Biochemist: The site on RsfS, the bacterial ribosomal silencing factor, mixes greasy aromatic and aliphatic side chains with acidic ones. How does a 66-residue minibinder cover the former while accommodating the latter?

The target sequence: MNLTLRDTLAVIAEAVSDKKGTEPVFLDLRGVVDYLDVICITSGETSLQNRAVADRVVERLKNCDIIPLSLQGYEDGSWILLDYGAFVVHVMLPELRSFYRLEELWSEGRLITV

The starting binder: DRDRDRDRRDRRRRRTLEEIAEEIKKKFGSILERRQGKGSTAYKYVDKLLEMVKKRLEEEEEEEEQ

Backbone model:
Amino acid sequence: MNLTLRDTLAVIAEAVSDKKGTEPVFLDLRGVVDYLDVICITSGETSLQNRAVADRVVERLKNCDIIPLSLQGYEDGSWILLDYGAFVVHVMLPELRSFYRLEELWSEGRLITV
Amino acid sequence: DRDRDRDRRDRRRRRTLEEIAEEIKKKFGSILERRQGKGSTAYKYVDKLLEMVKKRLEEEEEEEEQ
């Protein structure tokens, strides 16, 4: 199954919602950086919930034949990165999200409404 | 040995920047490797993130001195 980028982000957003992930943000980085197209950032209230969110994202994208290149931080769960190459998904505890402020780092990116 | 445990915990707090830098390198390492270490844009944002965190930690230290 070949999805457009926007369709892929919609699958991610639904997967996040299924596991009660909060405040999903999608930033379009095309034309801003040369190594990523999109960054998704969302939160869960616990490491267990973060792992559940990540699992659902991986499951739903696998159903679309989209497989991650790597997973980082899954065992700990406080900050999980799903690396799909052209896009990445960060699932972070709220306190880590507020501390690192990744949205500010990539503030030159354009917010995508999904 | 309790005093040594406190000192070890205190040193761990002071080394927070180093721990943060290692965590960031772990999270972004596969992305940076695909750019063969010459991912200039990727390195700029990792450096900027580290700079922002360093500034934030310095602000927290100044507040503690008040």

Structural biologist: It starts by laying its third and fourth helices across the site. All structures and outcomes here are computed, not measured.

Biochemist: What does V to S at binder position 53 do?

Structural biologist: Predicted affinity rises, making this the working design. In helix 4, valine touches target F99 and Y100, while serine keeps only F99, which binder E60 now also reaches. The contacts don't clearly explain the gain.

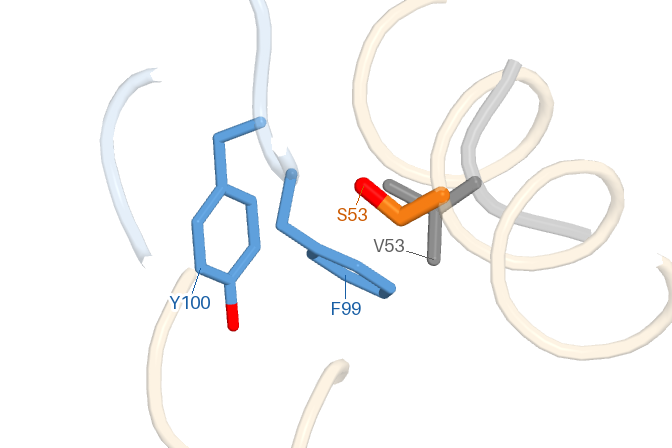
V to S at position 53 near target F99 and Y100, with the old side chain gray, the new orange and target residues blue. Only one of the repeated predictions is pictured each time, with dashes for its possible hydrogen bonds; the text counts only contacts that most of the models share.

Biochemist: And R to H at position 4, I to S at 20 and L to P at 49?

Structural biologist: Predicted affinity falls sharply, and no reliable complex emerges. In the working design, R4 makes no lasting contact, I20 meets target F99, and L49 nestles among target Y100, L102 and L105. Proline may disrupt helix 4, but the edits can't be separated.

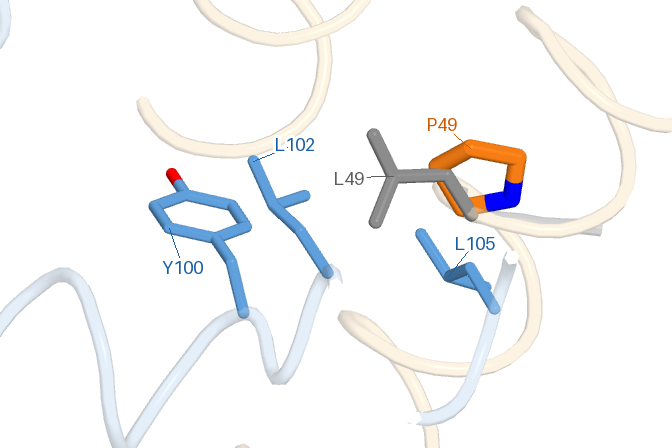
L to P at position 49, with target Y100, L102 and L105.

Biochemist: K to M at position 27?

Structural biologist: Predicted affinity is essentially unchanged, so lysine stays. This helix 3 residue lies against target W79 and L81 and hydrogen-bonds to the W79 backbone. Methionine gives up that bond but adds target Q72 and I80, perhaps an even trade.

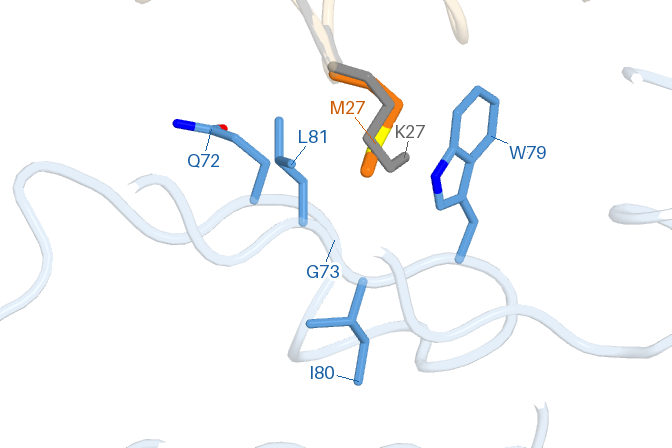
K to M at position 27, with target Q72, W79, I80 and L81.

Biochemist: What about F to R at position 28, I to F at 31 and L to K at 57?

Structural biologist: That mutant comes out far behind in the prediction, with no dependable placement. F28 normally sits against target W79, H90 and W106, I31 meets target Y35 and D83, and L57 only grazes target F99. Burying a charge among those rings could be costly, though no edit is isolated.

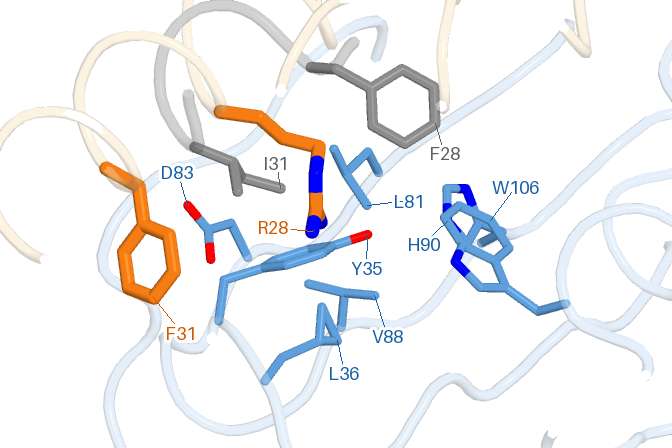
F to R at position 28 and I to F at 31, overlaid on the earlier pose, with target Y35, D83, H90 and W106.

Biochemist: S to G at position 30, R to H at 34 and S to T at 53?

Structural biologist: This is expected to be a much weaker binder, and its orientation is uncertain. S30 hardly reaches the target, S53 touches target F99, and R34 contacts target L69 and pairs with D83. Histidine probably can't replace that salt bridge, and glycine may loosen helix 3, but any of the edits could be responsible.

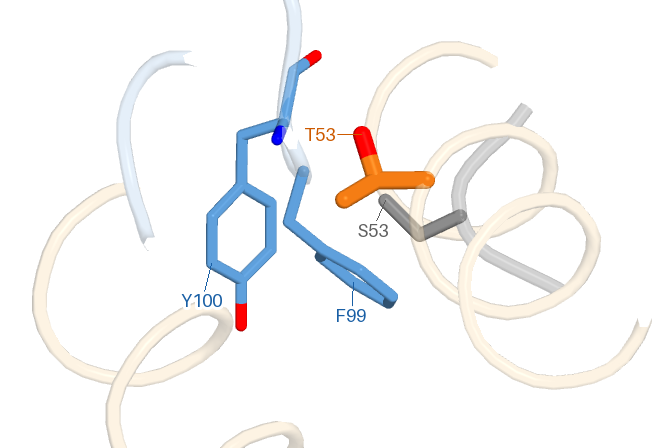
S to T at position 53, overlaid on the earlier pose, with target F99 and Y100.

Biochemist: How does K to I at position 27 fare?

Structural biologist: It comes out ahead in the prediction and becomes the working design. Like methionine, isoleucine forgoes the backbone hydrogen bond, keeps target W79 and L81, and adds Q72. Greasiness alone can't explain the difference, so its compact, branched shape may suit this strand surface.

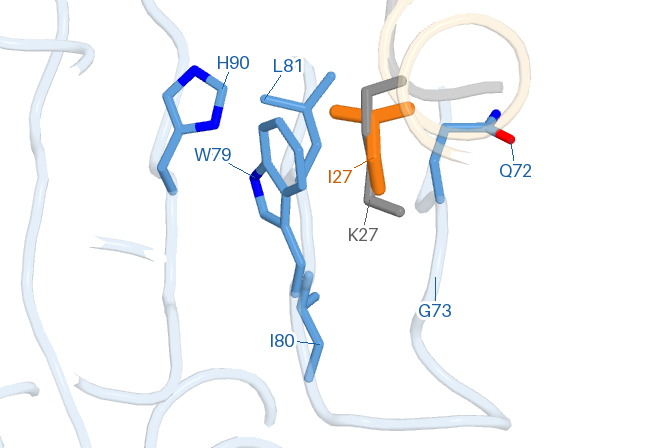
K to I at position 27, with target Q72, W79 and L81.

Biochemist: Then I to M at position 31, T to Q at 41 and Y to D at 45?

Structural biologist: Predicted affinity rises, and all three carry forward. M31 keeps isoleucine's contact with target Y35. Threonine 41 concentrates on target D34, whereas glutamine retains a hydrogen bond to its backbone and spreads onto V33 and Y35. At 45, tyrosine's contacts with target V33, L105, W106 and E108 give way to aspartate hydrogen-bonding to Y35. Binder R35 also takes over the salt bridge to target D83 from R34. A better grip on the Y35 loop may be the reason, though no single edit can be credited.

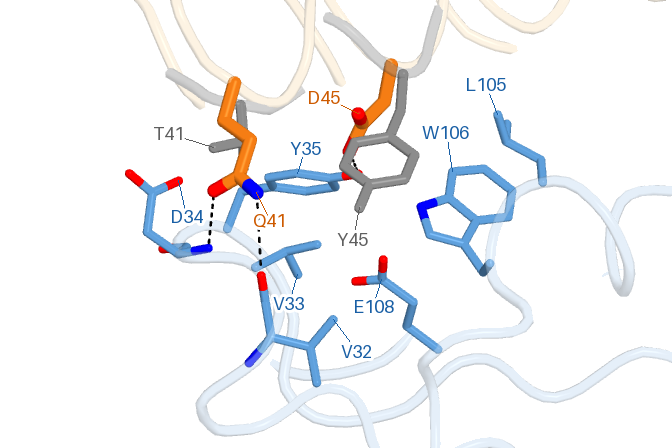
Y to D at position 45 and T to Q at 41, with target V33, D34, Y35, L105 and W106.

Biochemist: E to L at position 23?

Structural biologist: The prediction comes out level, so glutamate remains. Both residues lie against target W79 and Y100, but leucine can't hydrogen-bond to Y100. New polar contacts from binder R56, including a salt bridge to target E104, may compensate.

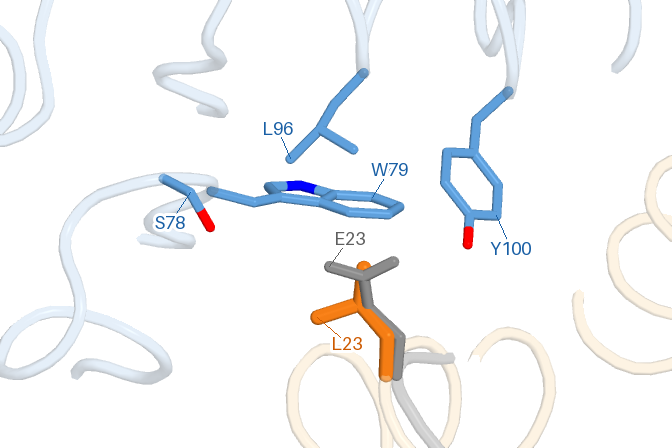
E to L at position 23, with target W79 and Y100.

Biochemist: Suppose we combine I to L at position 20, E to Y at 23 and L to R at 49.

Structural biologist: Predicted affinity drops steeply, leaving no credible binding arrangement. All three original residues touch target Y100. Arginine would bring charge into the greasy patch around target L102 and L105, a plausible but unisolated cause.

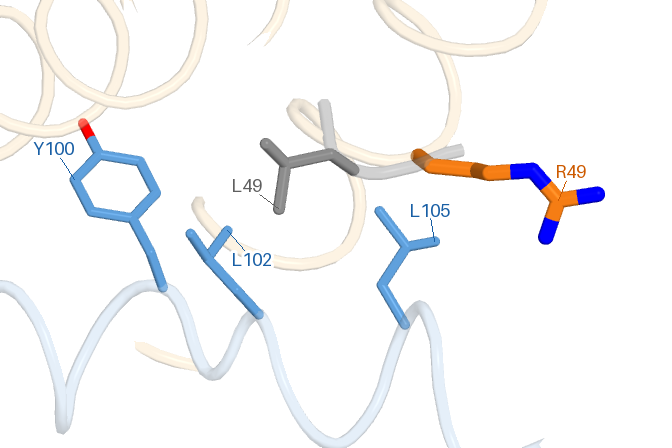
L to R at position 49, overlaid on the earlier pose, with target Y100, L102 and L105.

Biochemist: R to P at position 35?

Structural biologist: The mutant is expected to be a weaker binder and is set aside. From helix 3, arginine hydrogen-bonds to the backbone of target Y35 and G85 and pairs with D83. Proline makes no lasting contact, and R34 reclaiming D83 apparently doesn't make up for that.

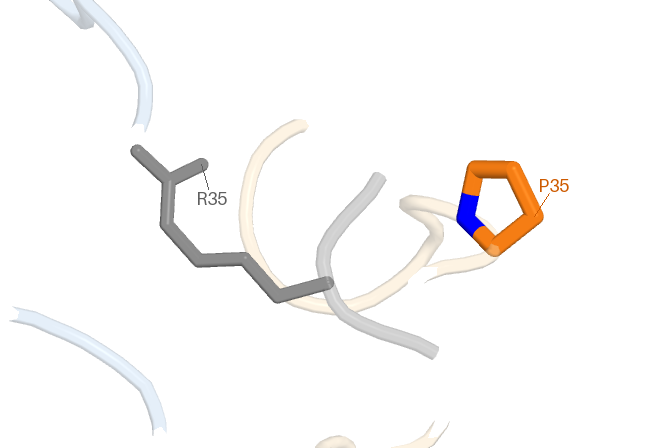
R to P at position 35, with the old binder overlaid on the new pose and no target residue close enough to draw.

Biochemist: And S to P at position 30?

Structural biologist: Predicted affinity holds steady, and serine is kept. Either residue touches target Q72, so the hydroxyl seems dispensable and proline tolerated at this spot in helix 3.

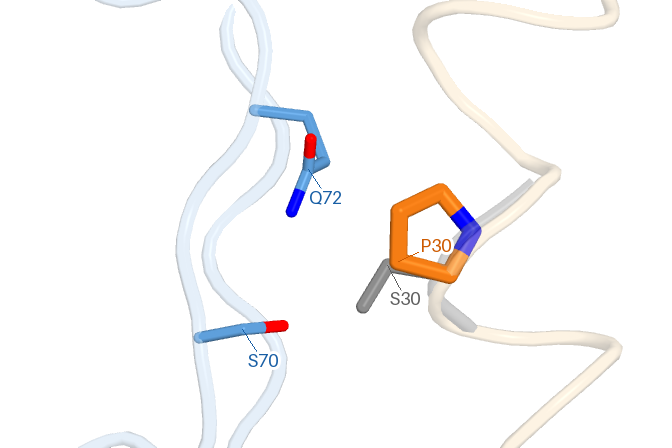
S to P at position 30, with target S70 and Q72.

Biochemist: What happens with L to Q at position 49?

Structural biologist: It falls far behind in the prediction, with no trustworthy pose. Glutamine is near leucine's size but polar, which suggests that target Y100, L102 and L105 need a hydrophobic partner. That fits the proline and arginine mutants without proving their cause.

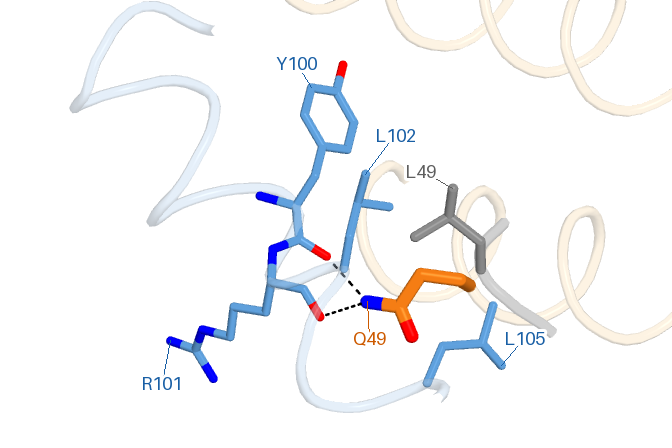
L to Q at position 49, with target Y100, L102 and L105.

Biochemist: I to F at position 20, E to W at 23 and K to L at 48?

Structural biologist: A much weaker binder is expected, again without a convincing complex. I20 and E23 ordinarily lie along target F99, Y100 and W79, and K48 rests on target L105. The larger rings may crowd the target's own, but the individual effects are unknown.

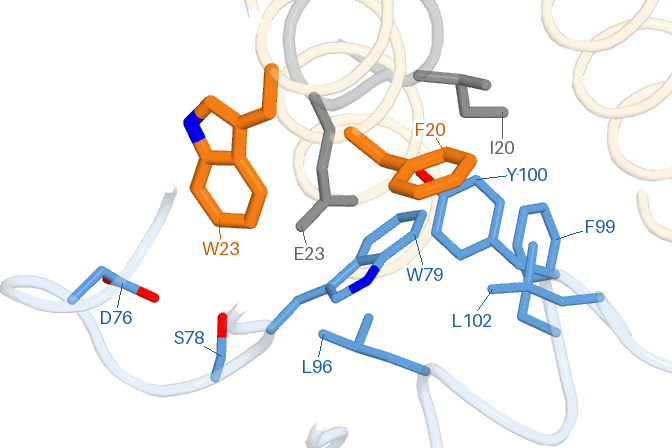
E to W at position 23 and I to F at 20, overlaid on the earlier pose, with target W79, F99 and Y100.

Biochemist: L to V at position 49?

Structural biologist: Predicted affinity falls, so leucine stays. Valine holds target L102 and L105 and picks up W106, but loses Y100. Being hydrophobic probably preserves the pose, while being shorter fills the patch less well.

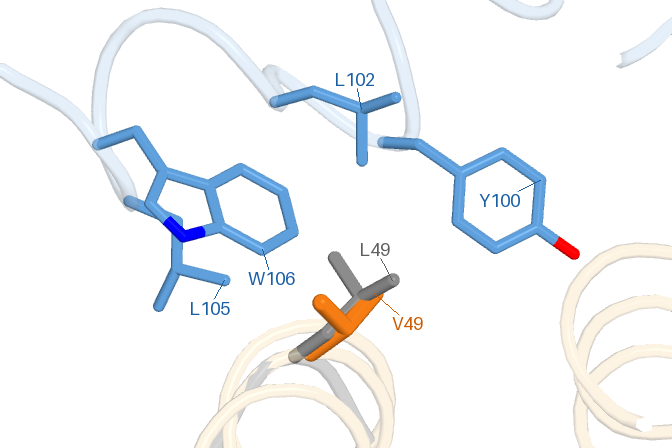
L to V at position 49, with target Y100, L102, L105 and W106.

Biochemist: F to I at position 28?

Structural biologist: That comes out far behind in the prediction. Phenylalanine, in helix 3, spans target W79, H90 and W106, while isoleucine reaches only W79. The ring's size and flat shape seem to matter beyond hydrophobicity.

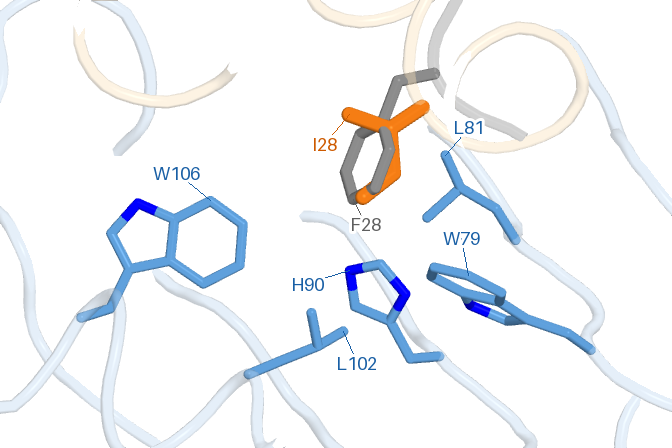
F to I at position 28, with target W79, H90 and W106.

Biochemist: And R to W at position 56?

Structural biologist: Predicted affinity falls. Tryptophan, in helix 4, keeps target F99 and R101, adds Y100 and removes a like-charge pairing with R101. Binder M31 loses target Y35, but the local contacts don't explain the decline.

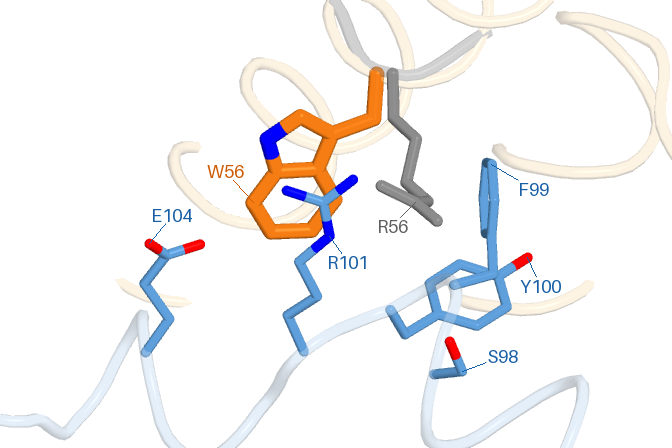
R to W at position 56, with target F99, Y100 and R101.

Biochemist: Which design is best overall?

Structural biologist: The working design with S53, I27, M31, Q41 and D45. It is expected to be a far stronger binder than the start, and its interface is modelled with confidence.

Its sequence: DRDRDRDRRDRRRRRTLEEIAEEIKKIFGSMLERRQGKGSQAYKDVDKLLEMSKKRLEEEEEEEEQ

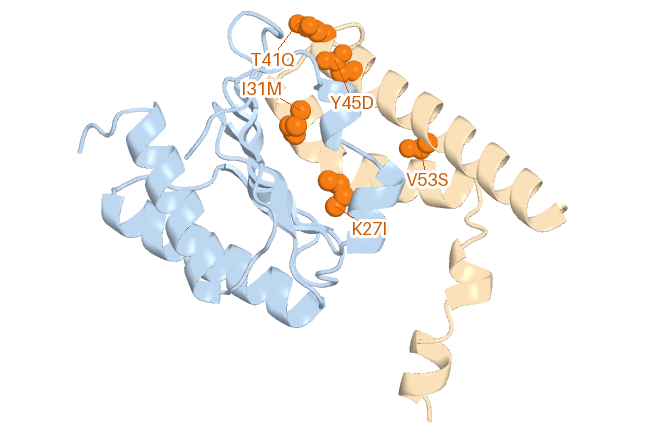
The final complex, with the target pale blue, the binder pale orange and side chains that differ from the start as orange spheres.

Biochemist: So what does this target want?

Structural biologist: The predictions favor a well-fitted hydrophobic core: an aromatic ring at binder position 28 against target W79, H90 and W106, leucine at 49 against target Y100, L102 and L105, and isoleucine at 27 on target W79 and L81. Around it, they favor arginine at 35 for target D83 and nearby backbone, serine over valine at 53, and M31, Q41 and D45 as a set on the target's Y35 loop. Positions 23 and 30 allow some variation. They disfavor polar or shorter residues at 49, isoleucine at 28, proline at 35 and tryptophan at 56.